User: The site I want to bind on the anti-sigma factor ChrR, a bacterial cupin-family protein, poses a mixed problem. Greasy patches (Leu24, Tyr127, Leu135) sit among charges of both signs: Glu26, Lys28, Arg126, Glu134, Arg138 and Glu142. A binder must cover the grease without stranding the charges.
Target, ChrR: MNMTAIAGLPTRSVSDTDAPWVPLGEGKAFKPLRFLCDNRGFVELLRLEPGVEIGWHRHTGEVHAFNLQGTRELHTGERIGPGDYVYEPPGNTDRWRAIGEVPLVLLVVVMGEVDYLDADGEVSARYSAGTLQELYRRYCEEQSLEILDLAD
Starting binder, a 79-residue minibinder: GFTLEELEERAAFREEAIEVLDELVEEIVKLEKKLAKRGGSPENSKIRERLFNAKMQLYEILVDLDEEEEEDEERLRRL

Predicted complex (target, then binder):
């Protein structure tokens, strides 16, 4: 078997300057890096302005996160800073907020989907590879930006 | 499974639904922009957040319809 015949999906990279920061509401944005097929998950940079919260949410799959800049405080009081890695098992439910004076930036690998919960504990929004892809595509169209090939 | 006629009827509905959903998204975006220009009062921020969440829910429906289209295309290949 030659190396060409073994080929699956090619190695892909995303330049920091090529992918845009896509707004996720006030004070929040993501930079898409990958959308995994069959709604398996997504990889992104997530940016929060100081003081901004990620409200109560539940992950259906596992999450791997790595802080690049700034600090976040989990609902437990634990603080995660630059260079820190966080693992979340499937089913994890938490909330957290950006603290300090500089924007929080982290790499997040999210398997599955994210259910955001309202004050009554009902799902108020669900983010998936599909919904974030729609948000990204429409933002690019709105801003006349090139849509990168980030899907499997 | 579905008959050819049923698959065609499902496709016609999807096309209509996507057009309506696209229009709703566009109208929500217009409202989001107007609220951004009004400034950042707590009341405006709350309304903007709810509009954004509504928009994301419309995206959920669009994703569901896209998945149905893929499934129906496979069914059609087997006819």
């Amino acid at each position: 078997m030659n190396m060409t015949a073994i080929a699956g999906l090619p190695t892909r990279s995303v330049s920091d300057t090529d992918a845009p920061w896509v707004p996720l509401g006030e004070g929040k944005a993501f930079k898409p890096l990958r959308f995994l097929c069959d709604n398996r998950g997504f990889v992104e940079l997530l940016r929060l302005e100081p003081g901004v919260e990620i409200g109560w949410h539940r992950h259906t799959g596992e999450v791997h996160a790595f802080n690049l800049q700034g600090t976040r405080e989990l609902h437990t009081g634990e603080r995660i800073g630059p260079g820190d890695y966080v693992y979340e098992p499937p089913g994890n439910t938490d909330r957290w907020r950006a603290i300090g004076e500089v924007p929080l930036v982290l790499l997040v690998v999210v398997m599955g989907e994210v259910d955001y919960l309202d004050a009554d504990g009902e799902v108020s929004a669900r983010y998936s590879a599909g919904t974030l892809q729609e948000l990204y595509r429409r933002y690019c169209e709105e801003q006349s930006l090139e849509i990168l090939d980030l899907a499997d | 499974g579905f008959t050819l006629e049923e698959l065609e009827e499902r496709a016609a509905f999807r096309e209509e639904a996507i057009e309506v959903l696209d229009e709703l998204v566009e109208e929500i975006v217009k409202l989001e922009k107007k609220l951004a220009k009004r400034g950042g009062s707590p009341e405006n921020s709350k309304i903007r957040e709810r509009l954004f969440n509504a928009k994301m829910q419309l995206y959920e429906i669009l994703v569901d319809l896209d998945e149905e289209e893929e499934e129906d295309e496979e069914r059609l290949r087997r006819l």

Reply: Two binder helices face that site. On helix 2, Phe52, Met56, Tyr59 and Val63 supply most of the packing, while Arg48 pairs with target Glu26. On helix 1, Asp22 pairs with target Arg138 and Lys33 with target Glu142. All of this, structures and binding effects alike, is computed, and only experiments could confirm it.

User: Say we engineered Q57N, Y59Q and E60Q into the binder. Gain, loss, or no real change in binding?

Reply: Loss, and a large one, is predicted; the working design stays as it was. Gln57 and Glu60 hydrogen-bond through their side chains to the backbone of target Ser124 and Arg126, and Tyr59 covers Thr131, Glu134, Leu135 and Arg138. With all three changed, the model finds no reliable placement. Gln60 also gives up a negative charge beside Arg126, which may contribute, but the trial cannot separate the three.

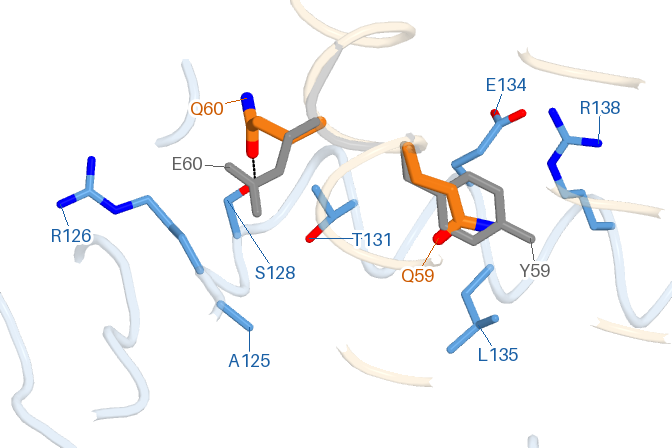
Y59Q and E60Q near target residues Arg126, Thr131, Leu135 and Arg138, with old side chains gray, new ones orange and the target's blue. The close-ups each come from a single predicted structure, whose polar contacts are dashed; only those that persist from model to model count as bonds in the text.

User: Thinking about E19A for the binder. Worth it?

Reply: Not for binding; no real change is expected, and the mutation is not carried forward. Glu19, on helix 1, has no steady contact with the target, and neither does Ala19. Removing a charge that meets nothing probably costs the interface little.

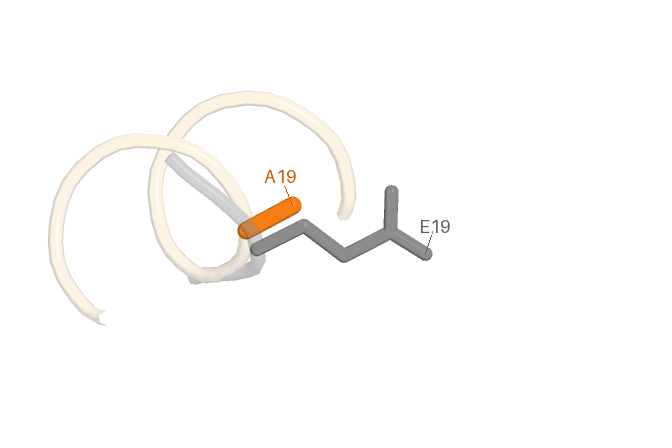
E19A on helix 1, with no target residue close enough to be drawn.

User: Is the set F52Y, M56Y and Y59N likely to make the binder stickier toward the target?

Reply: No, much less sticky by prediction, so the working design is kept. Phe52 packs against target Leu24, Gly25 and Leu135, and Met56 against Tyr127, Thr131 and Leu135. The changed binder has no dependable modelled pose. All three mutations add polar groups along a largely greasy strip, a plausible cause, though no single one can be blamed.

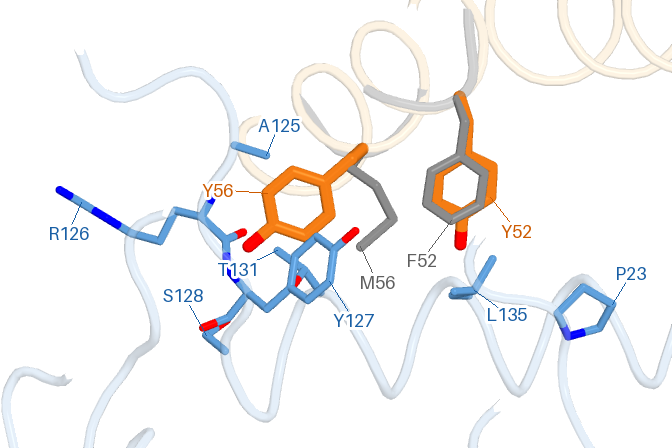
F52Y and M56Y, laid onto the earlier design's pose, near target residues Pro23, Tyr127, Thr131 and Leu135.

User: Judge the Y59W variant: does binding to the target drop?

Reply: Yes, it is predicted to drop a long way, and Tyr59 stays. This mutation is alone, so the effect belongs to it. Tyr59 touches target Thr131, Glu134, Leu135 and Arg138; for Trp59 the modelling gives no trustworthy arrangement. Tryptophan's larger ring system may be too big for the space.

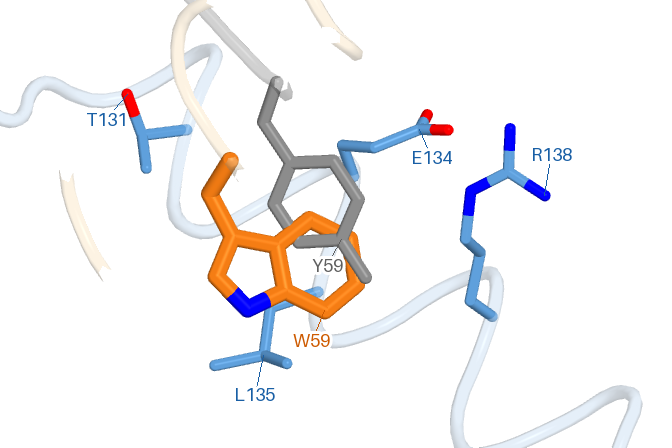
Y59W near target residues Thr131, Glu134, Leu135 and Arg138.

User: Which direction does the affinity for the target move with M56L, Y59F and E60D together?

Reply: Downward, plainly, in the prediction; none of the three is adopted. Phe59 keeps all of Tyr59's contacts. Asp60 gains a salt bridge with target Arg126 but loses the hydrogen bond to its backbone. Leu56 still meets Tyr127 but no longer Thr131 or Leu135. That lost packing could explain the drop, though the mutations were not tested apart.

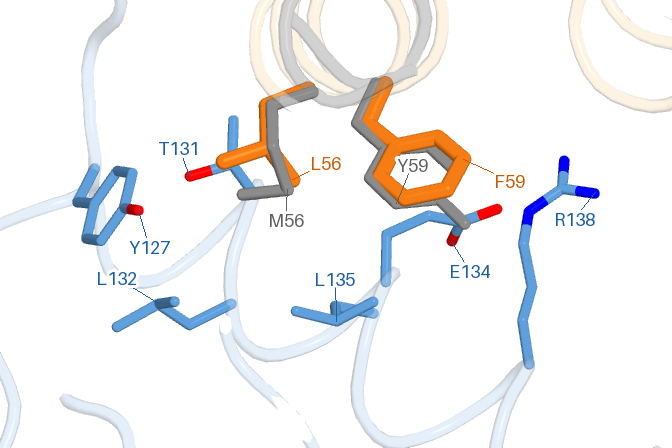
Y59F and M56L near target residues Tyr127, Thr131, Leu135 and Arg138.

User: Does combining K55F, M56L and V63T strengthen how the binder holds onto the target?

Reply: No, binding is predicted to get much weaker, and the working design stands. Lys55 only grazes target Leu135, whereas Met56 and Val63 pack firmly, Val63 against Gly130 and Thr131. The new combination yields no pose worth trusting. Thr63 is more polar than valine, which may suit that packing less, but the trio cannot be untangled.

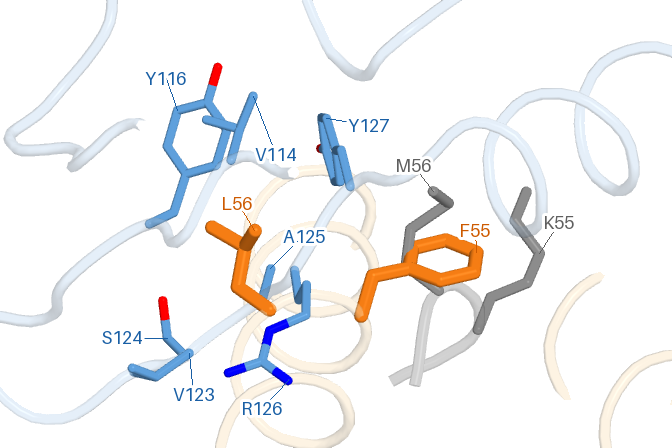
M56L and K55F, laid onto the earlier design's pose, near target residues Val123, Ala125 and Tyr127.

User: Say we engineered V25Y into the binder. Gain, loss, or no real change?

Reply: Loss, a large one by prediction, so Val25 remains. On helix 1, Val25 packs against target Arg138. With Tyr25 the model no longer settles on a confident complex. The contacts don't show why, since a tyrosine beside an arginine is not unfavorable in itself.

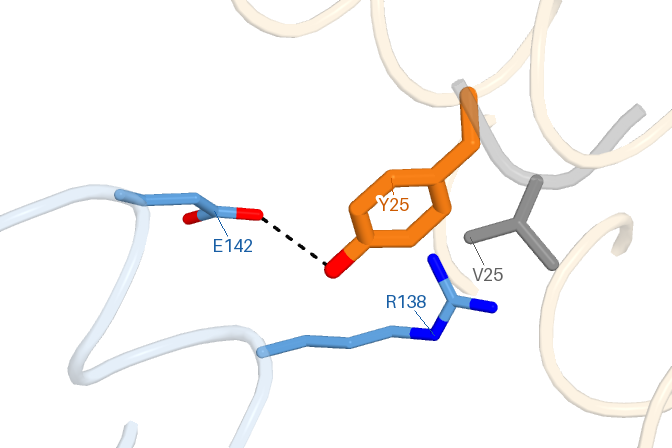
V25Y on helix 1, near target residues Arg138 and Glu142.

User: Thinking about F2Y, E26R and Y59I for the binder. Worth it?

Reply: Probably, yes. A plain gain in binding is predicted, and all three are carried forward into the working design. Binder residues 2 and 26 have no steady target contact before or after. Ile59 keeps Tyr59's four contacts, now with a purely greasy side chain, which may suit Leu135. Elsewhere, binder Glu49 gains a salt bridge with target Lys28 and a hydrogen bond to the backbone of target Glu26, while Met56 loses Thr131. The gain belongs to the set, not to any one member.

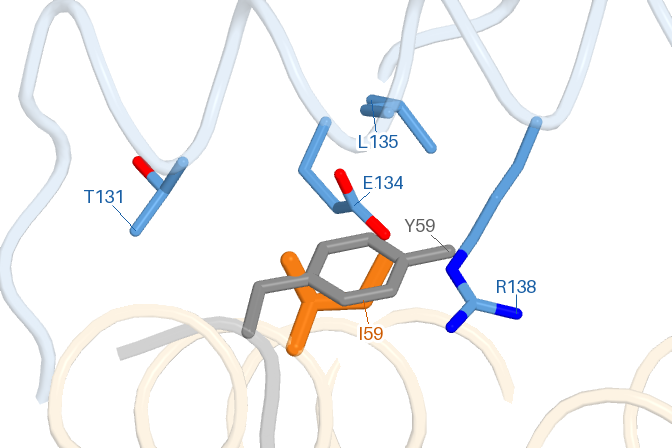
Y59I near target residues Thr131, Glu134, Leu135 and Arg138.

User: Is M56F likely to make this new working design stickier toward the target?

Reply: No, far less sticky by prediction, and Met56 stays. It packs on target Tyr127 and Leu135, while Phe56 leaves the model without a firm pose. The mutation stands alone, so the loss is its own. A stiff ring may fit less well here than methionine's flexible chain.

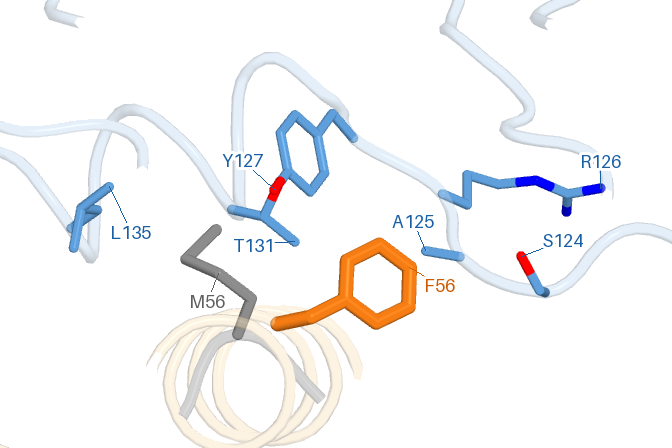
M56F, laid onto the earlier design's pose, near target residues Tyr127, Thr131 and Leu135.

User: Judge the E60D variant: does binding to the target drop?

Reply: No, it holds about steady in the prediction, and the working design keeps Glu60. Both residues pack on target Arg126 and Thr131, and Asp60 adds a salt bridge with Arg126. Either acid offers the negative charge that suits an arginine, which probably explains the tolerance.

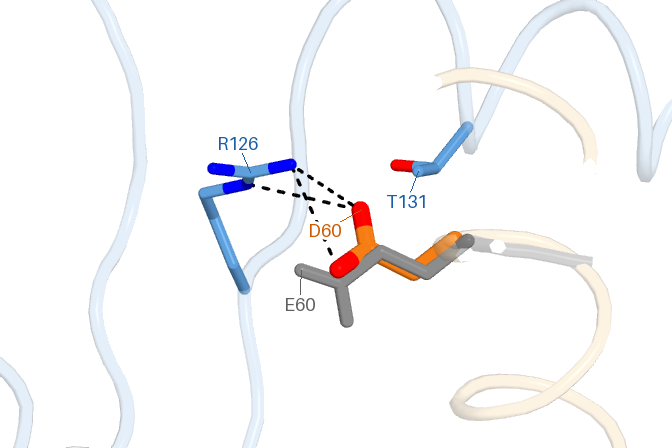
E60D near target residues Arg126 and Thr131.

User: Which direction does the affinity for the target move with R48Y, E49R and E67D?

Reply: Downward, plainly, by prediction; the three are dropped. Arg48 loses its salt bridge with target Glu26, though Tyr48 packs on Gly25 and Glu26. Arg49 loses Glu49's links to Glu26 and Lys28. Residue 67 hardly meets the target either way. Putting a positive charge near Lys28 is a likely handicap, but the shares are unknown.

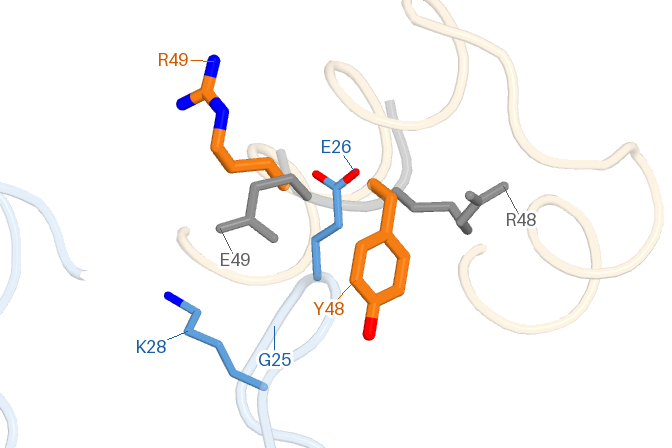
R48Y and E49R near target residues Gly25, Glu26 and Lys28.

User: Does the set E49D, Q57K and L62K strengthen how the binder holds onto the target?

Reply: No, binding is predicted to stay roughly where it was, and the set is not carried forward. Asp49 loses Glu49's contacts, and Lys57 loses the hydrogen bond to the backbone of Ser124. Lys62 gains a salt bridge with target Glu134 but sits close to Arg137. Perhaps the new charge pair offsets the losses.

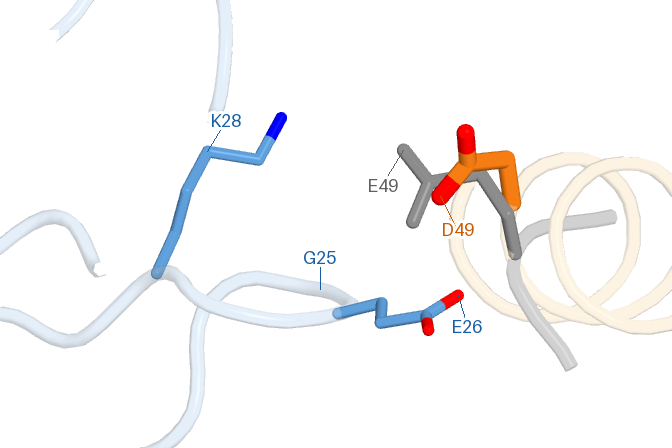
E49D near target residues Gly25, Glu26 and Lys28.

User: Say we engineered V25E, F52M and L62D into the binder. Gain, loss, or no real change?

Reply: Loss, again large in the prediction, so the working design is unchanged. Val25 packs on target Arg138, Phe52 on Leu24, Gly25 and Leu135, and Leu62 just brushes Arg138. The variant has no convincing modelled pose. Met52 gives up an aromatic ring in a greasy spot, which may matter, but the three changes can't be told apart.

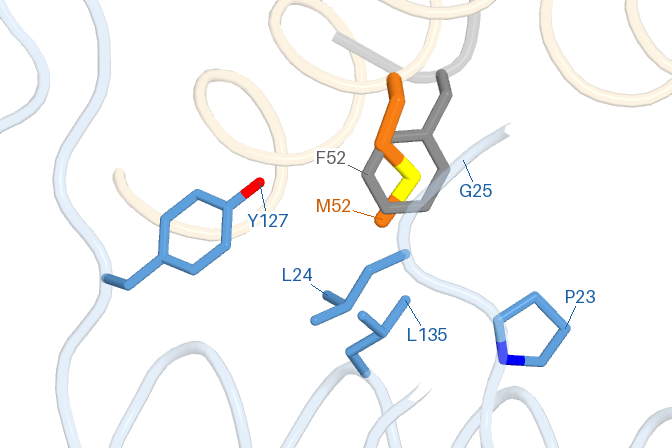
F52M near target residues Pro23, Leu24, Gly25, Tyr127 and Leu135.

User: Thinking about V25Y again, now on the current working design. Worth it?

Reply: Probably, yes. This time a plain gain is predicted, and Tyr25 is carried forward. Like Val25, it packs on target Arg138, perhaps with its larger ring covering more of that long side chain. Glu60 loses its packing on Thr131, and Val63 its packing on Gly130. The same mutation failed on the starting design, so its value depends on the surrounding sequence; the contacts don't reveal how.

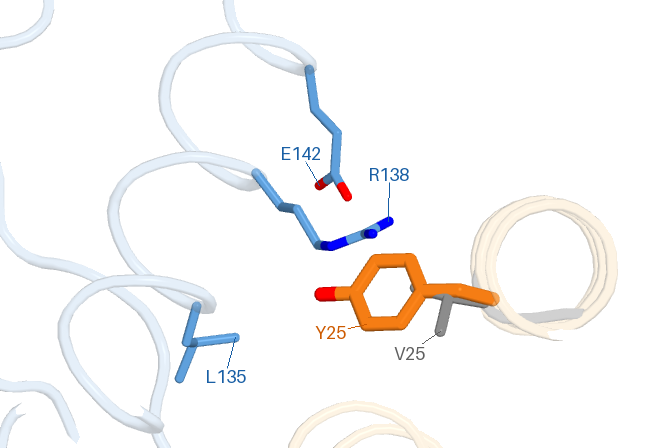
V25Y on the updated design, near target residues Leu135, Arg138 and Glu142.

User: Is the set E49F, E60Q and V63I likely to make the binder stickier toward the target?

Reply: No, less sticky by a plain margin in the prediction, and none is kept. Ile63 regains packing on target Gly130 alongside Thr131. But Phe49 loses Glu49's contacts with target Glu26, Gln60 loses its hold on Arg126, and Gln57 loses its hydrogen bond to Ser124. Removing two acids near Lys28 and Arg126 is a reasonable suspect, not a proven one.

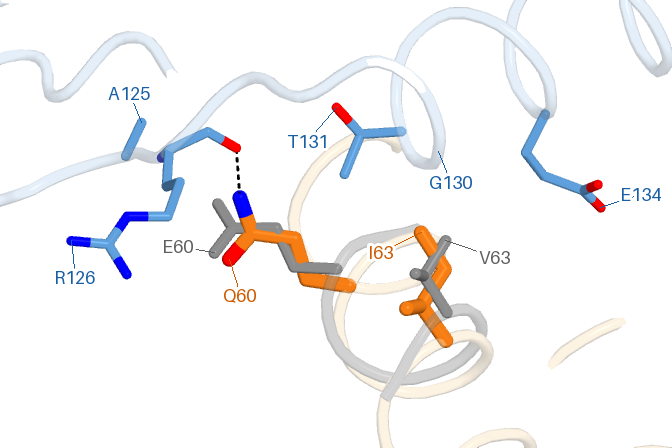
V63I and E60Q near target residues Arg126, Gly130, Thr131 and Glu134.

User: Judge the V63Y variant: does binding to the target drop?

Reply: Yes, it is predicted to drop steeply, and Val63 stays. Valine packs on target Thr131; with Tyr63, no reliable pose emerges. As the only mutation, it owns the loss. The much bulkier side chain probably crowds this spot.

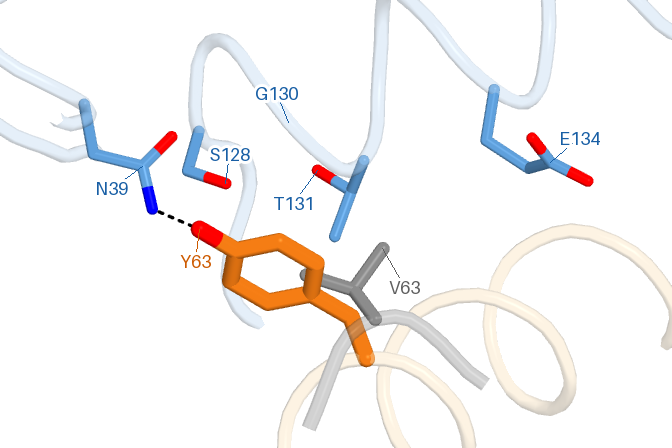
V63Y near target residues Asn39, Gly130, Thr131 and Glu134.

User: Which direction does the affinity for the target move with I59T?

Reply: Downward, plainly, by prediction, so Ile59 stays. Thr59 still packs on target Thr131 and Glu134 but loses Leu135. Threonine is smaller and more polar than isoleucine, so it likely covers that greasy leucine less well.

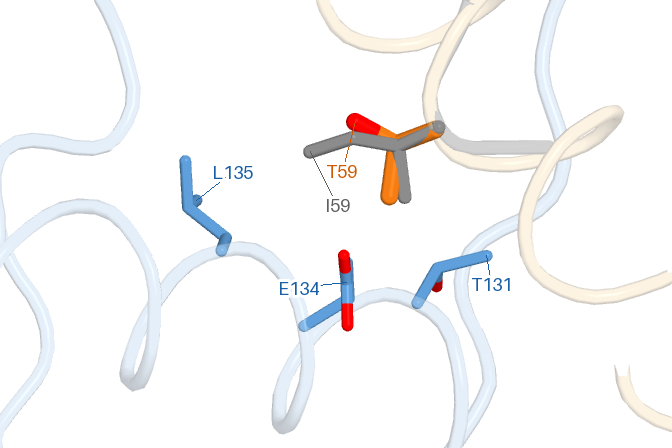
I59T near target residues Thr131, Glu134 and Leu135.

User: Where does that leave the design, and what does this target want from a binder?

Reply: The best design is the working design with F2Y, V25Y, E26R and Y59I, predicted to bind far better than the start.
Final binder: GYTLEELEERAAFREEAIEVLDELYREIVKLEKKLAKRGGSPENSKIRERLFNAKMQLIEILVDLDEEEEEDEERLRRL

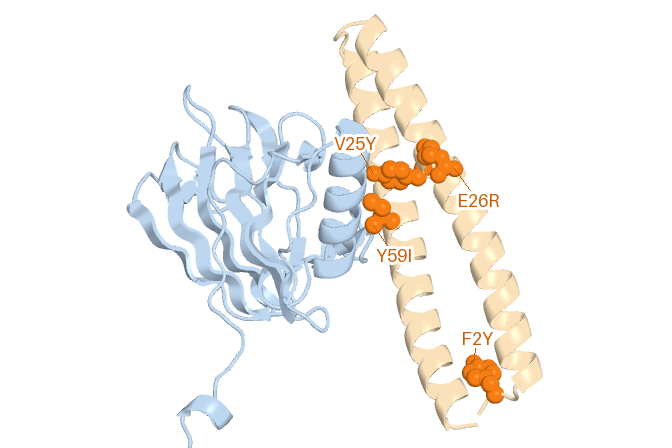
The whole final complex, target pale blue and binder pale orange, with side chains that differ from the start as orange spheres.

The predictions favor a greasy strip on helix 2, closely matched in size. Position 59 does best with isoleucine: threonine is too small or too polar, and tryptophan failed in the original background. Position 56 favors methionine; phenylalanine failed alone, and leucine and tyrosine appeared only in losing sets. Position 63 favors valine over tyrosine, with threonine and isoleucine untested alone. Phe52 is worth keeping, though its replacements were only tried in company.

Around the strip, charges should answer the target's. Arg48 faces Glu26, and Asp22, never varied, faces Arg138. An acid suits position 60 beside Arg126, where aspartate does about as well as glutamate. Glu49 looks useful near Lys28, but a set containing aspartate there held steady, so the need is uncertain. Gln57 also seems replaceable in the right company.

On helix 1, tyrosine at 25 is favored against Arg138, but only in the later background. So avoid oversized rings at 56, 59 and 63, be wary of swapping acids for neutral or positive residues near Lys28 and Arg126, and retest a failed mutation once its surroundings change.